# Mutating a minibinder against xanthine-guanine phosphoribosyltransferase

The target was a putative xanthine-guanine phosphoribosyltransferase from Thermoproteaceae.

Target sequence: MAIVEVGGVKVRFISWAEGIALSEALARRIEGDGYKPEVIVAISRGGLVPARIISDVLGVDDVISMGVKYWGLAQRRAERPLLYHSIEPGVIRDRKVLVVDEVADTGHTLMLAKNLLDLIGAAQIKTAVLHLKTTSQLTPDYYAERIEEWVWISYPWSRYEDLREFKKRGHDISKYIEKIC

Starting binder sequence: SEQQRINQKFIDRVKRKLDEEKATVDINAMDEEELEFYLSFMESSFGVAVKQAEGDPGNDEDQLAQIAVLRKDLDEFIERIKAQLEEVKAAN

Backbone model:
């Protein structure tokens, strides 16, 4: 979809139809590569929806989540990301794992997740995102679309979070959200 | 038991990986941004793995003792990273 500028920020609004299509395209790339994951690890929260769709296309029953939070001093977010969910090792150990997130911005979340899963003893770990930004230090094994500029990507499953965030900046994006349902 | 063998493999893997990590990384060569990320890396990988080992009800007494040694080893290394981070911040 076209990029819209809101308050000096370039925003790409993703519809549900587009979000589903991107997730299915990502799953088909994984399938075409011949990778057959036995468990999907969704990076919570943004990865949950793509992971659910991918799990259906690939026929993967075991889907678990992994949480990331930012730990900060004066702000509510951390200056560095931390993984905070417990992971059942038996779901991971000796299995092929697919890690799913919506976007790789810095790549740090995927790097941390990949390292933890390796420690647990995953047999193989591959990573997948809907969007790969040029700023990412890790290139995922699979991505549906590359974004070569710094753009706010507004996913349909986080539209109200984005609505609140832009409202805090003095802008109302409700007309764009209403159009992409 | 099978569960005790599984748990032992996990403990051994985490110890081996931690020893390898400590032997190959030079935290004194890292800048502030690298140390911030590396601290996150250690806490979110080894920290989580050791915590999961500590919480497994299937560990026997010998395994619990091994995990306690592993916890101490990890905490000491994390404190070295924090100390180096403070040194680099003070120099900036």
């Amino acid at each position: 979809m076209a990029i819209v500028e809101v308050g000096g920020v370039k925003v790409r609004f993703i519809s549900w139809a587009e979000g589903i299509a991107l997730s299915e395209a990502l799953a088909r790339r994984i399938e075409g590569d011949g990778y057959k994951p036995e468990v999907i690890v969704a990076i919570s929260r943004g990865g949950l929806v793509p992971a659910r769709i991918i799990s259906d296309v690939l026929g993967v029953d075991d889907v678990i989540s992994m949480g990331v939070k930012y730990w900060g001093l004066a702000q509510r977010r951390a200056e560095r990301p931390l993984l905070y969910h417990s992971i059942e090792p038996g779901v991971i150990r000796d299995r092929k794992v697919l890690v799913v997130d919506e976007v790789a911005d810095t790549g740090h979340t995927l790097m941390l997740a990949k390292n933890l899963l390796d420690l647990i003893g995953a047999a193989q770990i591959k990573t997948a995102v809907l969007h790969l930004k040029t700023t990412s230090q890790l290139t995922p094994d699979y991505y549906a679309e590359r974004i070569e500029e710094w753009v706010w990507i507004s996913y349909p499953w986080s539209r109200y979070e984005d609505l609140r965030e832009f409202k805090k900046r003095g802008h109302d994006i409700s007309k764009y959200i209403e159009k992409i349902c | 038991s099978e569960q005790q063998r599984i748990n032992q493999k996990f403990i051994d893997r985490v110890k081996r990986k931690l020893d390898e990590e400590k032997a190959t990384v030079d935290i004194n060569a890292m800048d502030e941004e690298e140390l911030e990320f590396y601290l996150s890396f250690m806490e979110s990988s080894f920290g989580v793995a050791v915590k999961q080992a500590e919480g497994d009800p299937g560990n026997d007494e010998d395994q619990l003792a091994q995990i306690a040694v592993l916890r101490k080893d990890l905490d000491e290394f994390i404190e070295r990273i924090k100390a180096q981070l403070e040194e680099v911040k003070a120099a900036n």

All structures and binding effects here were computed rather than measured, and they may be mistaken.

## 1. Phe37 to Arg

With binder Phe37 mutated to Arg, the target was predicted to find a looser partner than the starting design. On the binder's second helix, Phe37 had rested against target His108, Met111 and Leu112. Arginine met target Trp71 instead, and the binder sat differently, suggesting that a charged side chain suited the largely nonpolar patch poorly. The starting design remained the current lead.

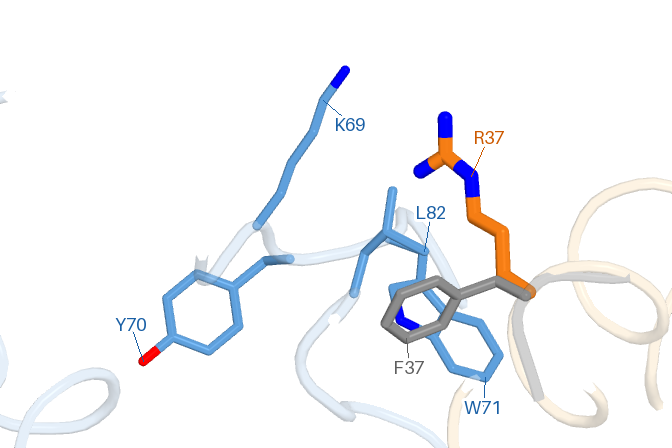
Phe37 to Arg, with the old binder laid onto the new pose: old side chain gray, new one orange, and target Lys69, Tyr70, Trp71 and Leu82 blue. These views use one predicted model apiece and draw its polar contacts as dashes; a bond that most other predictions lack is treated as absent in the text.

## 2. Ile6 to Tyr

The Ile6 to Tyr variant, modelled with the target, seemed about as good a binder and was not kept. On the first helix, isoleucine had touched target Arg93. The larger tyrosine also reached target Pro89, to no evident benefit.

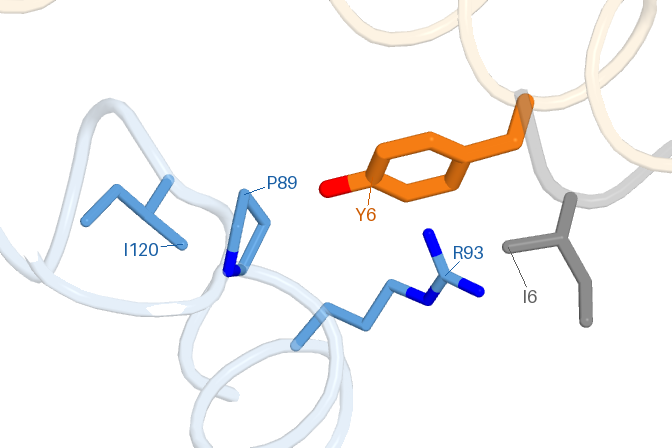
Ile6 to Tyr beside target Pro89, Arg93 and Ile120.

## 3. Arg13 to Pro

With Arg13 changed to Pro, the binder was predicted to bind less readily, so arginine stayed. It had made a salt bridge with target Asp118, hydrogen-bonded to that residue's backbone and touched target Gly121. The variant could not be placed reliably, but proline lacks the charge and probably also disturbed the first helix.

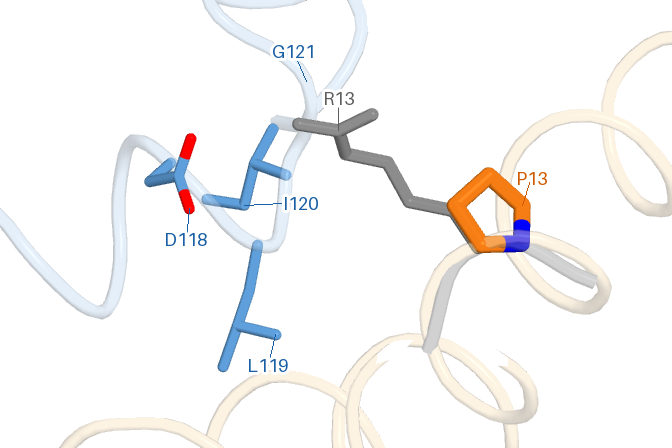
Arg13 to Pro, laid onto the earlier design's pose, near target Asp118, Leu119, Ile120 and Gly121.

## 4. Ser40 to Asp

Mutating binder Ser40 to Asp lowered modelled binding, and the current lead stood. Serine had lain against target Arg80 and hydrogen-bonded to the backbone of target Pro81. Aspartate paired with target Arg77 instead, while binder Leu39 and Glu43 lost their hold on Arg80. The new salt bridge and some added packing nearby apparently did not repay those losses.

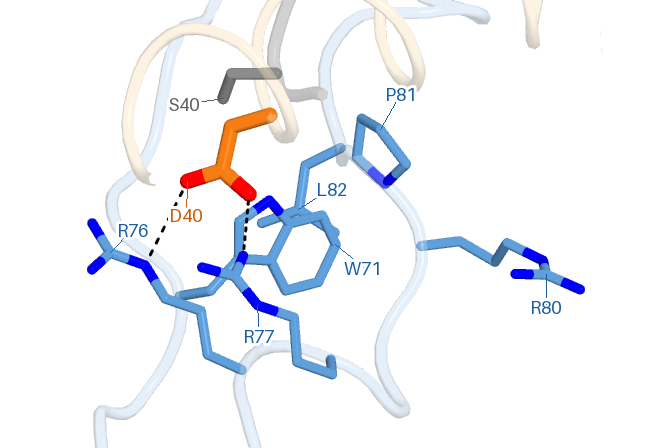
Ser40 to Asp among target Arg76, Arg77, Arg80 and Pro81.

## 5. Ala49 to Arg

The thing to know about Ala49 to Arg was that it greatly weakened the predicted interaction. The binder's small alanine had sat against target Leu119, where a long, charged side chain may not have fitted. No dependable pose emerged to test that reading, and alanine was retained.

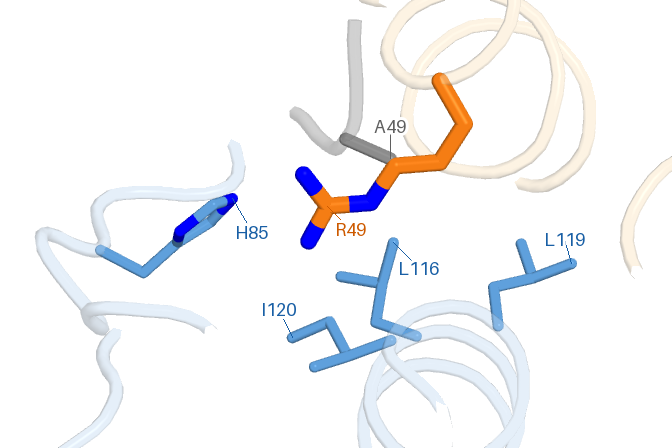
Ala49 to Arg near target His85, Leu116, Leu119 and Ile120.

## 6. Ile6 to Lys

What happened with Ile6 to Lys was that predicted binding went down, so isoleucine stayed. Its contact with target Arg93 vanished and lysine found no stable partner, perhaps because the positive charges repelled. The binder shifted: its Asp56 paired with Arg93, but its Phe37 left target His108 and Met111.

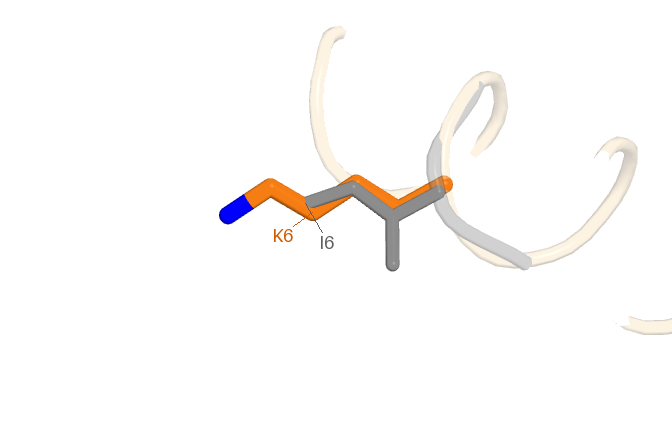
Ile6 to Lys, with the old binder laid onto the new pose and no target residue near enough to draw.

## 7. Phe46 to Leu

Putting Leu in place of binder Phe46 gave the target a looser predicted partner, which was set aside. Both side chains touched target Leu119, but binder Lys17 lost its salt bridge to target Asp118, and binder Leu39 and Ser40 left target Arg80. The larger ring may have helped seat the surrounding interface.

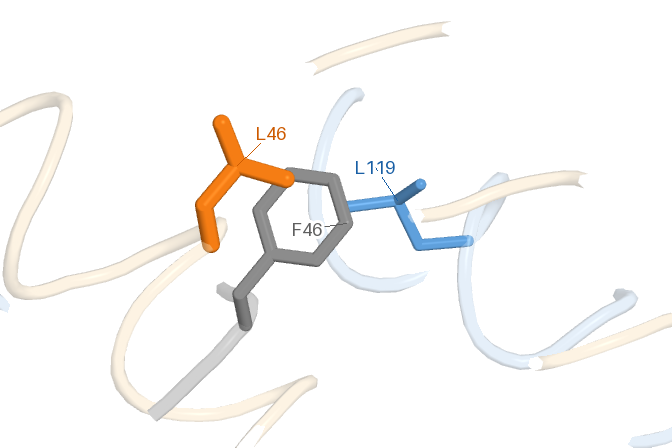
Phe46 to Leu beside target Leu119.

## 8. Phe37 to Leu

The Phe37 to Leu variant appeared a weaker binder in the model and was dropped. Leucine met target Trp71 and Leu82 in place of His108, Met111 and Leu112, and the shifted binder lost contacts with target Arg80. Since arginine had also fared worse here, the site probably favored the ring's size and shape as well as its nonpolar character.

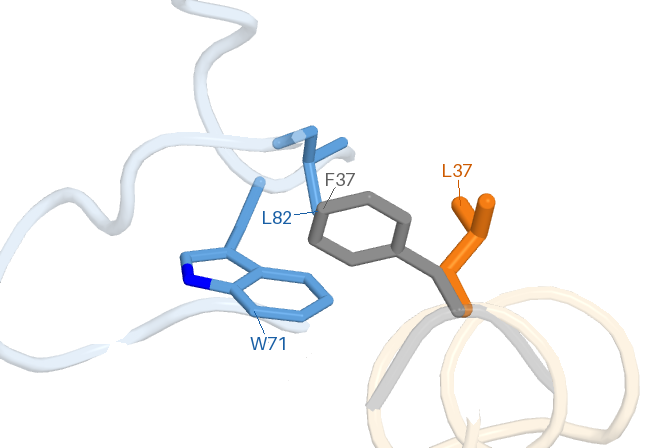
Phe37 to Leu near target Trp71 and Leu82, with the old binder laid onto the new pose.

## 9. Phe41 to Tyr

Carrying Phe41 to Tyr, the binder was expected to bind much as before. The ring still lay against target Leu112 and Asn115, and tyrosine added a hydrogen bond to Asn115. Such a bond replaces bonds to water, which may explain why it brought no clear gain. Phenylalanine stayed.

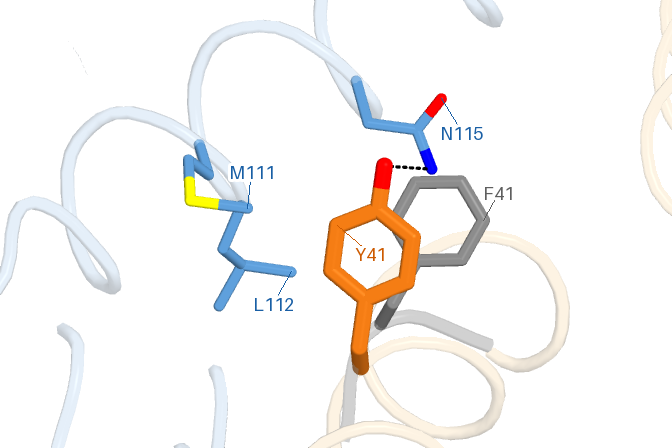
Phe41 to Tyr beside target Met111, Leu112 and Asn115.

## 10. Gln52 to His

When binder Gln52 was mutated to His, modelled binding rose, and this variant became the current lead. Histidine kept glutamine's hydrogen bond to the backbone of target Ile87 and added contact with target Pro89. Its flat, polar ring plausibly supplied packing surface without sacrificing the bond.

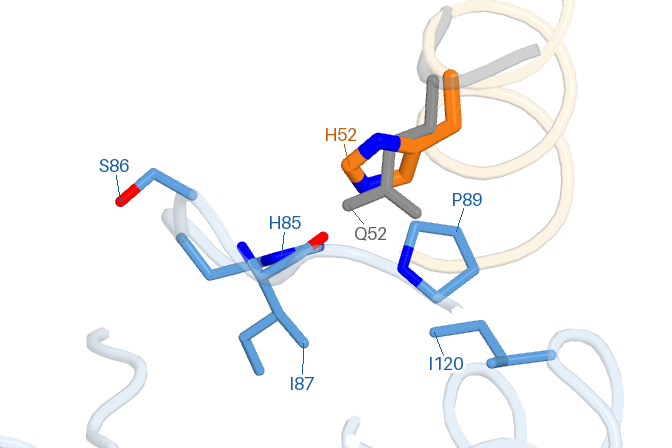
Gln52 to His near target His85, Ser86, Ile87 and Pro89.

## 11. Glu36 to Lys

The main point about Glu36 to Lys was that it sharply weakened the computed interaction, so it was not kept. Either side chain only grazed target Arg80, but binder Ser44 and His52 lost their hydrogen bonds to the backbones of target Leu83 and Ile87, respectively. Placing a positive charge near the target's arginines may have unsettled the helix's fit.

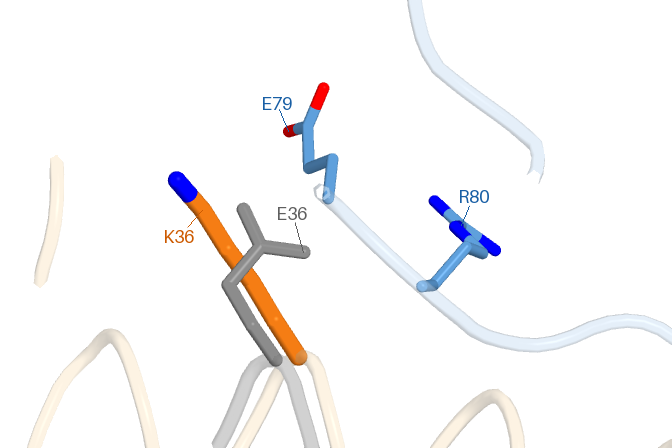
Glu36 to Lys beside target Glu79 and Arg80.

## 12. Glu33 to Asp

With binder Glu33 changed to Asp, predicted binding went up, and the mutation joined His52 in the current lead. It shortened a side chain on the second helix while preserving its charge. Neither residue held a consistent target contact in this comparison, so the contacts did not explain the gain.

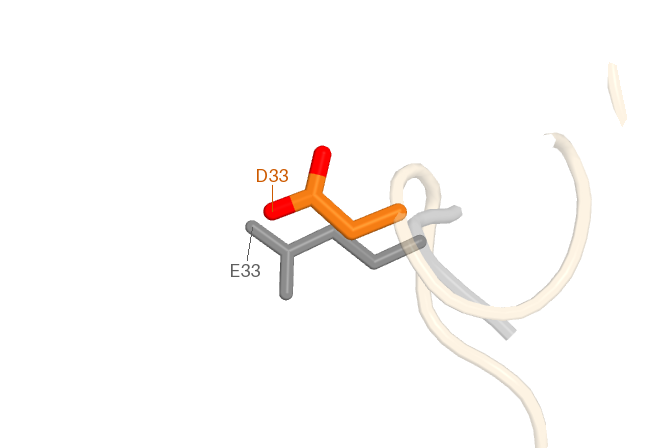
Glu33 to Asp, with no target residue close enough to draw.

## 13. Ser44 to Glu

Once Ser44 to Glu was built into the binder, the target was predicted to find it a tighter partner. Glutamate preserved serine's contacts with target Leu83 and Leu112, including the hydrogen bond to Leu83's backbone, and also reached target Leu82. Its extra carbons probably improved packing among these leucines. Nearby, binder Ser40 traded its hydrogen bond to target Pro81 for packing. Glu44 was carried forward with Asp33 and His52.

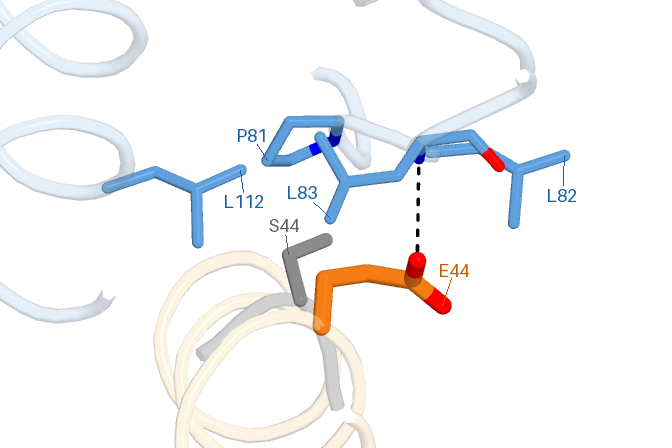
Ser44 to Glu among target Pro81, Leu82, Leu83 and Leu112.

## 14. Glu36 to Lys

The Glu36 to Lys variant, modelled this time on the updated lead, seemed a weaker binder. Here glutamate had formed a salt bridge with target Arg76, whereas lysine merely brushed target Arg80. New polar contacts from binder Ser40 and Glu43 apparently could not offset a reversed charge beside this arginine-rich stretch, and Glu36 remained.

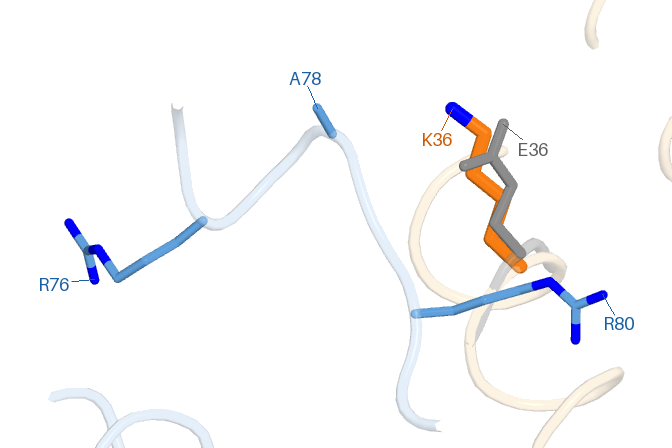
Glu36 to Lys near target Arg76, Ala78 and Arg80.

## 15. Lys17 to Asn

After the Lys17 to Asn mutation, the binder was predicted to engage the target less readily. Asparagine still touched target Leu119 but, being neutral, could not keep the salt bridge to target Asp118. That loss was the likely cause, and lysine was retained.

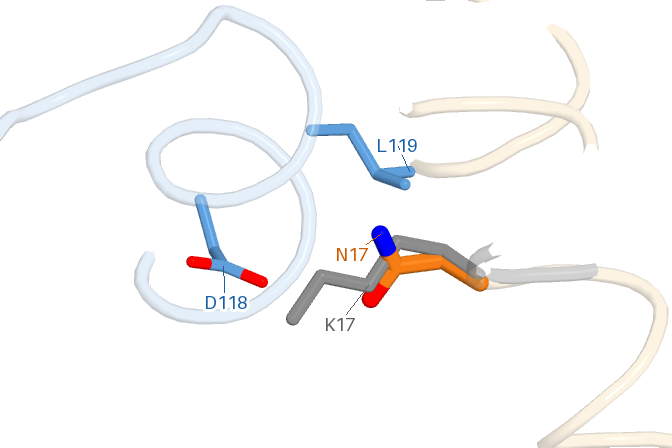
Lys17 to Asn beside target Asp118 and Leu119.

## 16. Phe46 to Lys

Changing binder Phe46 to Lys made modelled binding drop steeply, and the current lead stood. Lysine gave up the contact with target Leu119, while binder Phe10, Glu44 and Ser45 lost packing against target Ile120, Leu112 and Asn115, respectively. Together with leucine's milder penalty, this suggested that the position needed a nonpolar side chain, preferably a large one.

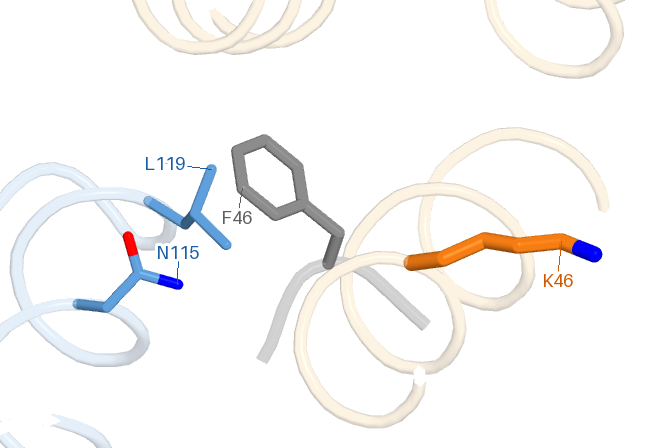
Phe46 to Lys near target Asn115 and Leu119.

## 17. Gln84 to Arg

The thing to note about Gln84 to Arg was that it left the predicted interaction essentially alone. Neither side chain, on the binder's third helix, made lasting contact with the target, and the mutation was not adopted.

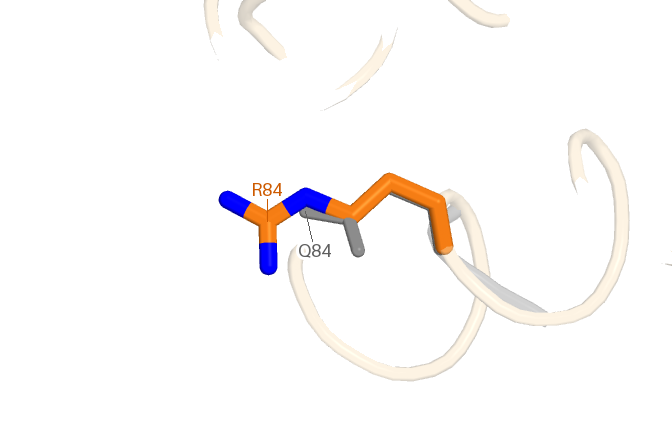
Gln84 to Arg, with no target residue within drawing range.

## What the predictions favored

The best design combined Glu33 to Asp, Ser44 to Glu and Gln52 to His. It was predicted to bind far better than the starting design, with a confidently modelled interface.

Final binder sequence: SEQQRINQKFIDRVKRKLDEEKATVDINAMDEDELEFYLSFMEESFGVAVKHAEGDPGNDEDQLAQIAVLRKDLDEFIERIKAQLEEVKAAN

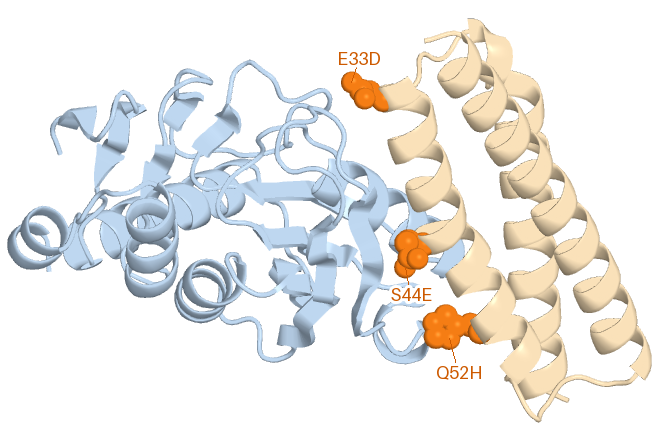
The whole final complex, with the target pale blue, the binder pale orange and its mutated Asp33, Glu44 and His52 side chains as orange spheres.

The predictions favored a second helix that laid nonpolar side chains along the target's helical surface from His108 to Leu119. In the binder, phenylalanine did best at positions 37 and 46, either Phe or Tyr served at 41, and small Ala49 did far better than arginine. Position 6, on the first helix, accepted Ile or Tyr.

Around this core, they favored complementary charges and backbone hydrogen bonds. Binder Arg13 and Lys17 paired with target Asp118. In the final model, binder Glu36 paired with target Arg76 and binder Asp33 with target Arg77, although the latter bridge had not been evident when Asp33 was introduced. Binder Glu44 and His52 each kept a bond to the target's backbone while adding packing.

The changes to avoid in the binder, by these predictions, were positive charge at 6, 36, 37, 46 or 49, leucine in place of the rings at 37 and 46, proline at 13, aspartate at 40 and loss of the charge at 17.